# Shaping an antibody against a Neisseria phage associated protein

Target, a phage associated protein from Neisseria: MKMIARVTGMKRSKGITEKGQSYDSTKLFIEIQFPESQDMCGFATQEFTYGTYENYEKLLASGVKMPFKAEIDFDFVTTGKVVKQIVTNVVPVFEKPKNS

Starting antibody Fv, with each chain numbered sequentially: VH: EVQLQESGPGLVQPSQSLSITCTVSGFSLTNKRLHWVRQSPGKGLEWLGVIGARDEIIYNAAFISRLSISKDNSKSQVFFKMNSLQTNDTAIYFCVRPSYYTGGLEYWGQGTLVTVSA VL: DVLMTQTPLSLPVSLGDQASISCRSSQTLLYENGETNLEWYLQKPGQSPKLLIYKVSNRASGVPDRFSGSGSGTDFTLKISRVEAADLGVYYCFQHLGFSYTFGGGTKLEIK

The predicted pose of the binder on its target:
């Protein structure tokens, strides 16, 4: 799946939890309209895993500034009987300068 | 009252571009997603894409190379453009708004027939 | 992407019969939030599609209780307990798992 959307932030983390579980990730925060519901409205920044710690630096090196528009590839990951989405690729869309 | 109406060219020659305008009333495009769906004798219903309130867009992967969706909130209009039409793109094209009660595709336009013929 | 396989392609019936239509997905439709967004639509000749069932088993407003949906995971069924003339047309299942949206191929419910 591919979405064109705004990335509003990112963070990276790597280490070991208090329970001894290792973690190594980049997280993207993408502005998503809430699902159609009587109990929700507006937008939230939703968090998605985007590979490992190293992807943070790769995105910074591409010249992005928050927030930025991107073509974002998603894929499904099955955990037990349920599914969630992760980000597998991000291609920034750099806005053209205004003519002046 | 929620209303959607598609306006398209009717007849298009192969390799040309298709442009359809969906005009909406009874709701604001600043708050609602709008989907595009087509129907053809060979494939039935096909979901084509969706544009969200802040122009976030998802396209059907089979169409992403030739499909563009945009909108103008102040005119209450959503624009559908598809390039490189072939005869198998002959279909009725719908714009569709989901219901926020069900989340389903409840509000359909009447559809506009597009015929691709030499 | 998620493929939706719908069977049968054509379902001839007599009025008053029970009808059953199957829809199968290429992967589980159970999302991490516990929801399954599987819907059923009926399109009658010359009309726009009409939502019948949402979230597997919930009837949309105004839909008679002779329509029922069931299933989980990858396998889903629409049943019509007593087919009426108004029920004839093409039935579609539809899934929206996360950012994926797919119609099934359709089932034509028609008189024998």
């Amino acid at each position: 799946m591919k979405m064109i959307a705004r990335v509003t932030g990112m963070k990276r983390s790597k280490g070991i939890t208090e329970k001894g579980q290792s973690y190594d990730s980049t997280k993207l925060f993408i502005e998503i309209q809430f699902p159609e519901s009587q109990d929700m409205c507006g937008f939230a920044t939703q968090e998605f895993t985007y590979g490992t710690y190293e992807n943070y630096e790769k995105l910074l090196a591409s010249g992005v500034k928050m927030p930025f528009k991107a073509e974002i590839d998603f894929d499904f990951v099955t955990t037990g009987k349920v599914v969630k989405q992760i980000v597998t690729n991000v291609v920034p869309v750099f806005e053209k300068p205004k003519n002046s | 009252e929620v209303q959607l109406q598609e306006s398209g060219p009717g007849l298009v020659q192969p390799s040309q571009s298709l442009s359809i305008t969906c005009t909406v009333s009874g709701f604001s495009l600043t708050n609602k997603r709008l989907h595009w769906v087509r129907q053809s004798p060979g494939k039935g219903l096909e979901w084509l894409g969706v544009i969200g309130a802040r122009d976030e867009i998802i396209y059907n992967a089979a169409f992403i190379s030739r499909l563009s969706i945009s909108k103008d909130n102040s005119k209450s209009q959503v624009f559908f453009k598809m390039n490189s039409l072939q005869t198998n793109d002959t279909a009725i094209y719908f714009c569709v708004r989901p219901s926020y009660y069900t989340g389903g595709l409840e509000y359909w336009g009447q559809g506009t027939l597009v015929t691709v013929s030499a | 992407d998620v493929l939706m396989t719908q069977t049968p392609l054509s379902l001839p019936v007599s009025l008053g019969d029970q009808a059953s239509i199957s829809c199968r997905s290429s992967q589980t439709l159970l999302y991490e939030n516990g929801e399954t967004n599987l819907e059923w639509y009926l399109q009658k000749p010359g009309q726009s599609p009409k939502l019948l069932i949402y979230k597997v088993s919930n009837r949309a407003s105004g839909v008679p209780d002779r329509f029922s949906g069931s299933g989980s995971g990858t396998d889903f069924t629409l049943k019509i307990s007593r087919v009426e003339a108004a029920d004839l047309g093409v039935y579609y299942c539809f899934q929206h798992l996360g950012f994926s949206y797919t119609f099934g191929g359709g089932t034509k419910l028609e008189i024998k």

All structures and binding effects here are computed estimates, untested by experiment.

## The heavy chain around target residues 31–43

Were the heavy (H:) and light (L:) chains to carry H:P98M, H:Y100D, L:T28A and L:L30W, how would the binder fare? It is predicted to match the starting design, which remains the parent, the best design so far. H:M98 rests against target E36 as proline does (target residues take no prefix). H:D100 keeps a backbone hydrogen bond to Q38 but covers less of that loop, and L:W30 loses the backbone bond to V83. These losses leave the even result unexplained.

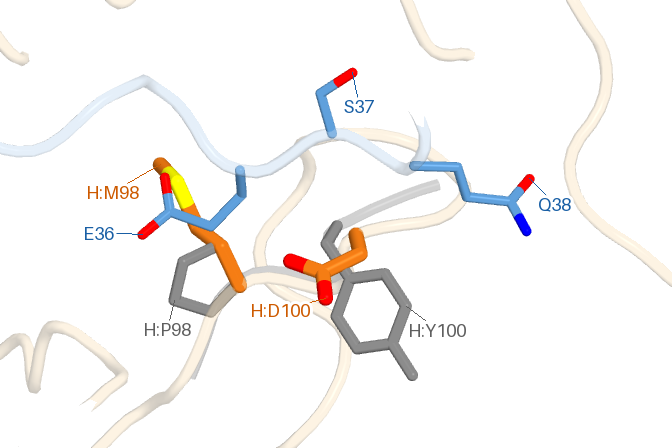
H:Y100D and H:P98M beside E36, S37 and Q38, with old side chains gray, new ones orange and target residues blue. Only one of the repeated predictions is pictured each time, with dashes for its possible hydrogen bonds; the discussion ignores those that don't recur across predictions.

With H:Y101H, would the binder hold the target more firmly? No, about as firmly in the prediction, so the parent stays. Histidine still lies against Q38 and adds a hydrogen bond to it, suggesting that either ring suits this spot.

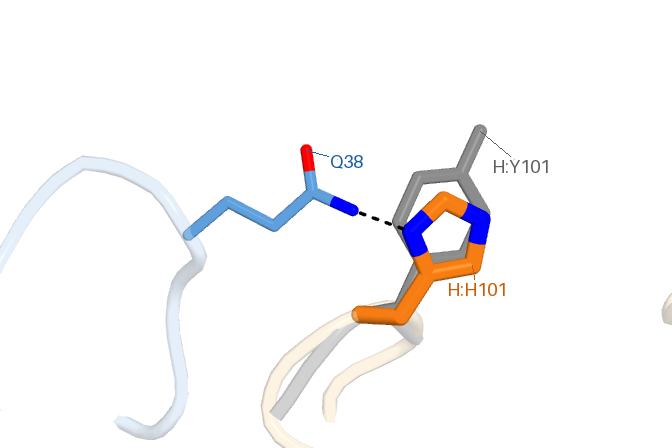
H:Y101H next to Q38.

Is the H:A53Q variant predicted to be the better binder? No, it is predicted worse. This CDR-H2 position keeps its backbone bond to Q33 and its contact with F43, and now presses on Q33 too, but H:E56 loses contact with A5. The longer side chain may crowd the loop.

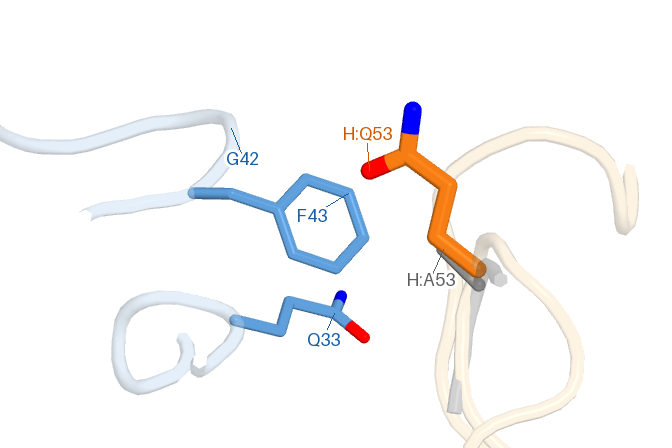
H:A53Q with Q33, G42 and F43.

Does combining H:R54Y, H:I57W, H:Y100R and L:L30F cost anything? Yes, predicted binding drops. Uncharged H:Y54 cannot keep arginine's salt bridge to E31, and H:R33 loses its own to E36. H:R100 and L:F30 touch less of the target, while H:W57 gains packing against I4 and K69. The lost charge pairs may matter, but this round isolates no cause.

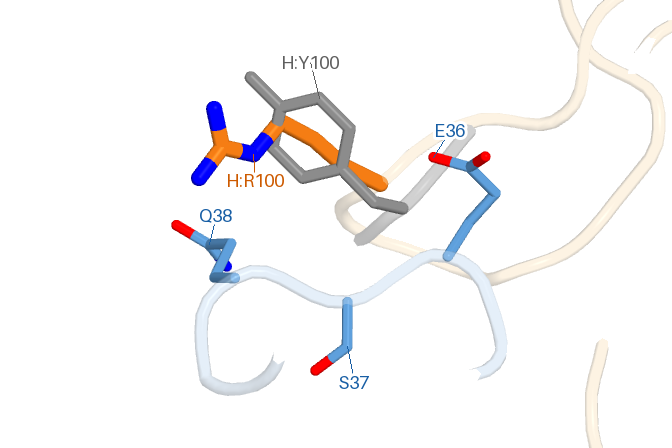
H:Y100R beside E36, S37 and Q38.

Were the binder to carry H:A53G, how would it compare with the parent? It is expected to bind better, and becomes the new parent. Glycine gives up the F43 contact but keeps the backbone bond to Q33, and H:E56 now reaches M3. Since glutamine does worse than alanine and glycine better, less bulk probably lets CDR-H2 settle against the target.

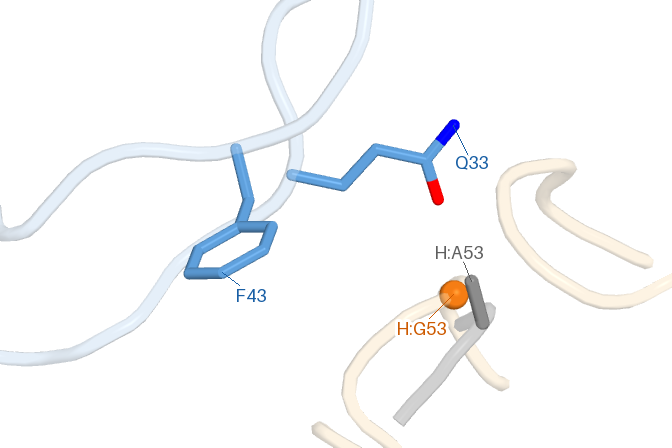
H:A53G with Q33 and F43.

## The target's strands, CDR-L3 and the neighboring heavy loops

Given H:R33Y, H:I58N, L:T28P and L:F99I, would the binder grip more firmly? No, its predicted grip is far weaker. L:F99 sits among hydrophobic M3, I32, F48 and F74; the smaller isoleucine picks up M1 but no longer reaches I32 or F48. Polar H:N58 lets go of M3, and H:Y33 loses the E36 salt bridge, though H:K32 forms one instead. L:P28 stays peripheral. Lost hydrophobic packing plausibly contributes.

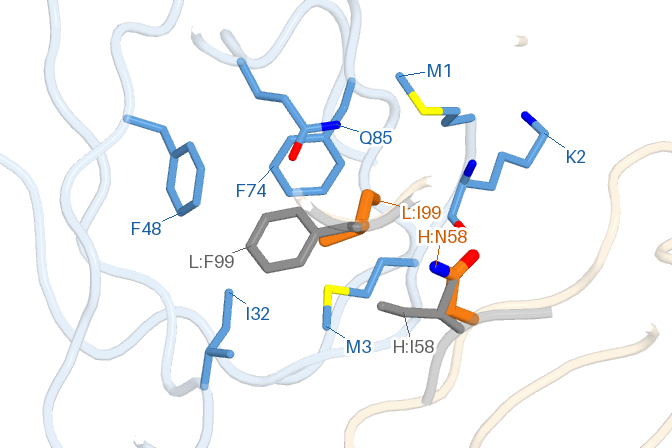
L:F99I and H:I58N with M1, M3, I32, F48 and F74.

Is H:R33K predicted to improve on the parent? No, it is predicted worse. In CDR-H1, arginine hydrogen-bonds to the backbone of Q33 and F34 and pairs with E36, whereas lysine only leans on Q33. Both are positive, so the reach and multiple hydrogen-bond donors of arginine's guanidinium group seem to be what counts.

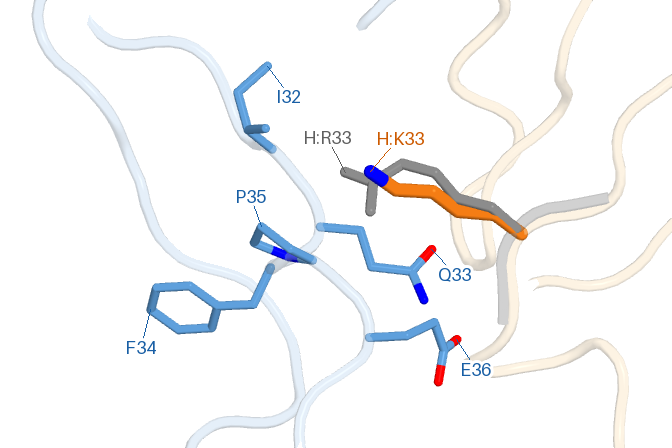
H:R33K along the target stretch from I32 to E36.

Does H:E56D cost anything in binding? Yes, the computed binding weakens. Glutamate touches M3 and A5 and hydrogen-bonds to the Q33 backbone. Aspartate keeps only A5, apparently because it is a methylene too short to reach the others.

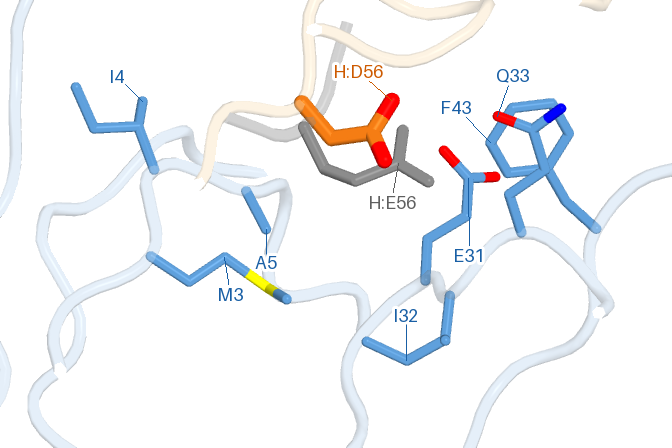
H:E56D near M3, A5 and Q33.

How would a binder carrying H:D55Y fare? Likely worse than the parent, by prediction. Both residues merely graze I4, so direct contacts explain little. Neighboring H:E56 loses A5, which may reflect a disturbed loop.

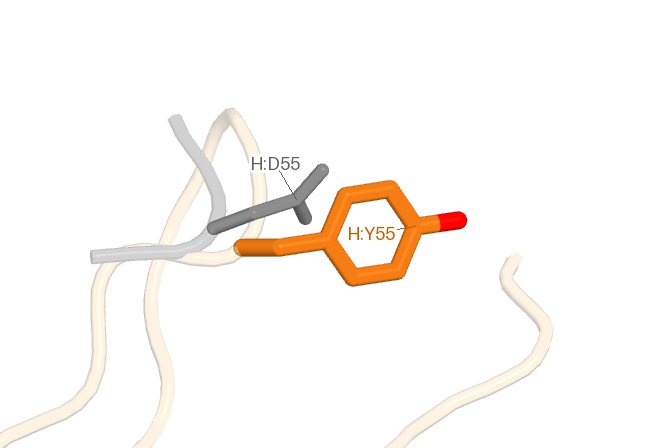
H:D55Y, with no target residue close enough to draw.

Would H:I58D, L:E32T, L:L97W and L:F99N together give a firmer hold? No, the predicted hold is far weaker, and the variant cannot be placed reliably on the target, so its contacts are unknown. In the parent, H:I58 and L:F99 both cover M3, L:L97 meets F76 and V83, and L:E32 lies along V83 and K84. Polar groups on that hydrophobic surface, or tryptophan's bulk, could be responsible.

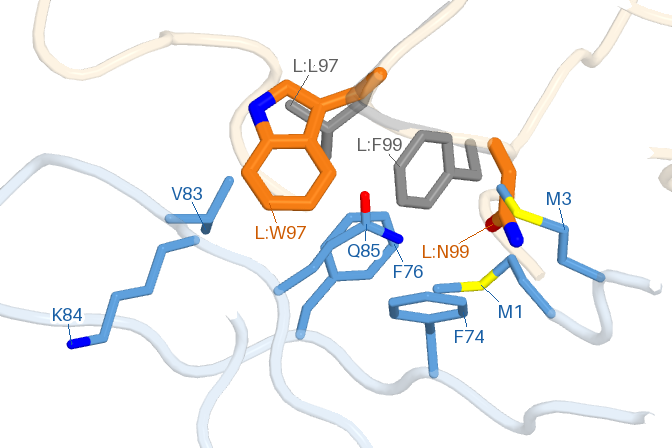
L:F99N and L:L97W, laid onto the parent's pose, near M3, F74, F76 and V83.

Is the H:E56F variant the better binder? Yes, it is predicted better and becomes the parent. Phenylalanine gives up A5 and the hydrogen bond to Q33, and lays its ring against M3, I32 and Q33, probably suiting this largely nonpolar patch better than a carboxylate. Nearby changes may help too: H:D55 pairs with R6, H:K32 pairs with E36, and H:R54 no longer sits close to the like charge of R6.

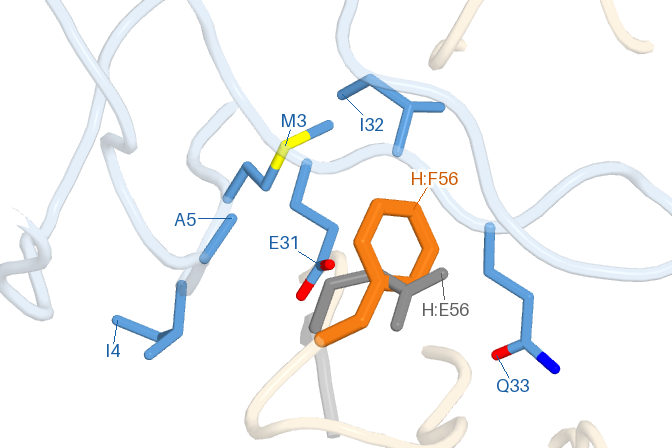
H:E56F with M3, I32 and Q33.

Is there a price for combining H:I58M, H:Y100K, L:G98R and L:F99R? Yes, a large loss of predicted binding. H:M58 and H:K100 keep their predecessors' contacts, and L:R98 finds no stable partner. L:R99 touches M1 and Q85 but leaves M3, I32, F48 and F74. Swapping a ring for a charge there is the likeliest cause, though it is not tested alone.

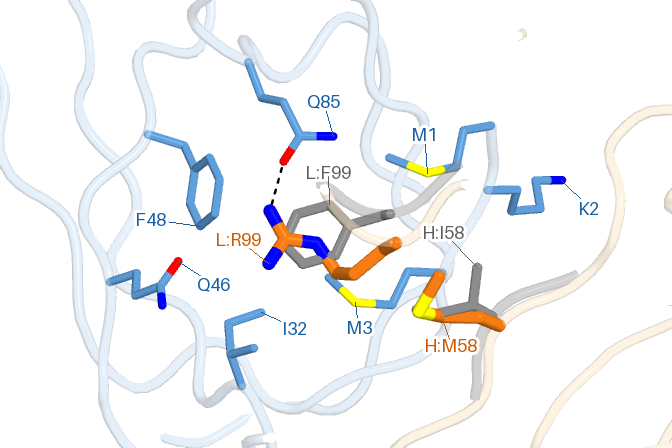
L:F99R and H:I58M with M1, M3, I32, F48 and Q85.

## The light loops and the target's 36–38 loop

Were the binder to carry L:G34R, how would it do? It is predicted on par with the parent, which stays. Neither residue at this CDR-L1 position makes lasting contact with the target, and a new salt bridge between L:K55 and D39 brings no evident benefit.

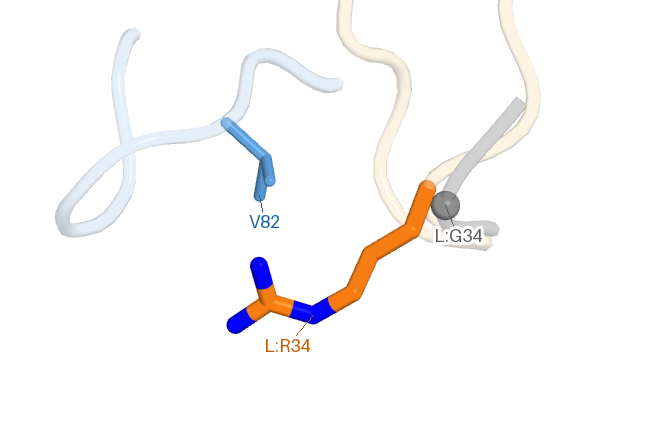
L:G34R with V82.

With L:Y31F, would the binder hold on more tightly? No, the modeled hold is about the same, and the parent is kept. The ring stays against V83 while the K84 contact goes, suggesting that the hydroxyl adds little.

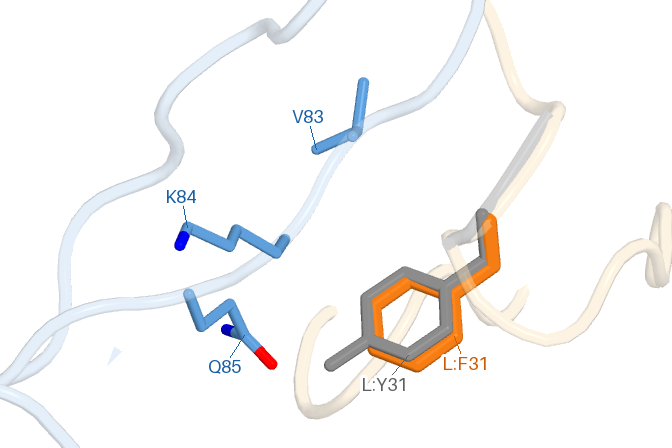
L:Y31F beside V83, K84 and Q85.

Is a variant with H:I57E, H:Y100R, L:G34R and L:N37Q predicted to bind better? Yes, it is predicted better, and all four substitutions carry forward. H:E57 stops packing against I4 but keeps their backbone bond, while H:D55 gains a salt bridge to K69 and H:I58 reaches M1. H:R100 adds S37 to its position's contacts with E36 and Q38, and its charge may suit acidic E36. Neither light-chain substitution makes steady contact. No single change earns the credit, especially as H:Y100R also appears in an earlier, weaker-predicted combination.

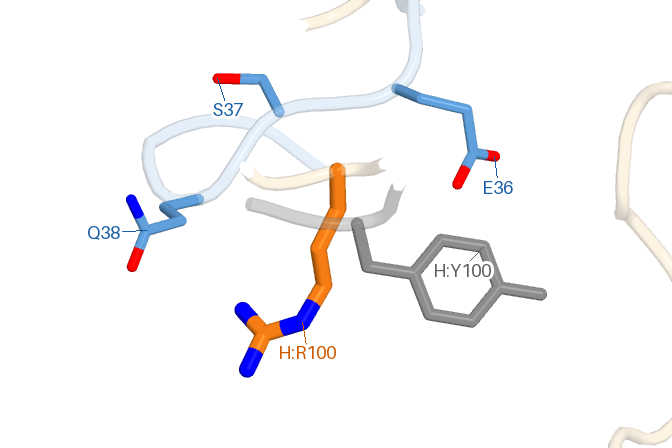
H:Y100R against E36, S37 and Q38.

Does L:G98D cost any binding? Yes, a loss is predicted, so the parent stands. Both residues only brush Q85, but contacts disappear between H:I58 and M1, L:L30 and V82, and L:Y31 and K84. Glycine may permit a CDR-L3 shape that keeps surrounding loops seated.

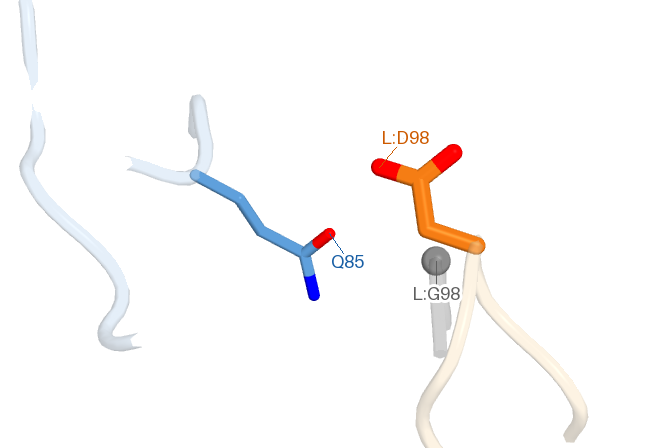
L:G98D near Q85.

## The interface as a whole

The best design carries H:A53G, H:E56F, H:I57E, H:Y100R, L:G34R and L:N37Q. It is predicted to bind far better than the start, with a confidently modeled interface.

Its sequence: VH: EVQLQESGPGLVQPSQSLSITCTVSGFSLTNKRLHWVRQSPGKGLEWLGVIGGRDFEIYNAAFISRLSISKDNSKSQVFFKMNSLQTNDTAIYFCVRPSRYTGGLEYWGQGTLVTVSA VL: DVLMTQTPLSLPVSLGDQASISCRSSQTLLYENRETQLEWYLQKPGQSPKLLIYKVSNRASGVPDRFSGSGSGTDFTLKISRVEAADLGVYYCFQHLGFSYTFGGGTKLEIK

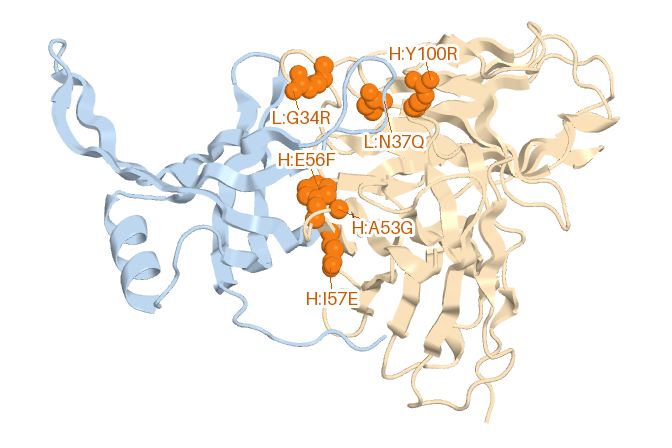
The whole complex, with the target pale blue, the binder pale orange and side chains that differ from the start as orange spheres.

The predictions favor hydrophobic cover over the target's strands: phenylalanine at H:56 against M3 and I32, and probably L:F99 and H:I58 beside it. Every large predicted loss changes those last two together, so their shares remain unresolved. Backbone hydrogen bonds line the strand edges, from H:E57 and H:Y59 to I4 and K2, and from L:L30 and L:E32 to V83.

Around this core, the predictions prefer arginine at H:33 for the Q33 backbone and glycine at H:53 and L:98. They also appear to favor keeping H:R54 opposite E31 and H:D55 near R6 and K69. There is more latitude at H:101 and L:31, which accept another ring, and at L:34. They argue against bulk at H:53, an aspartate at H:56 or L:98, and polar or charged groups in place of L:F99.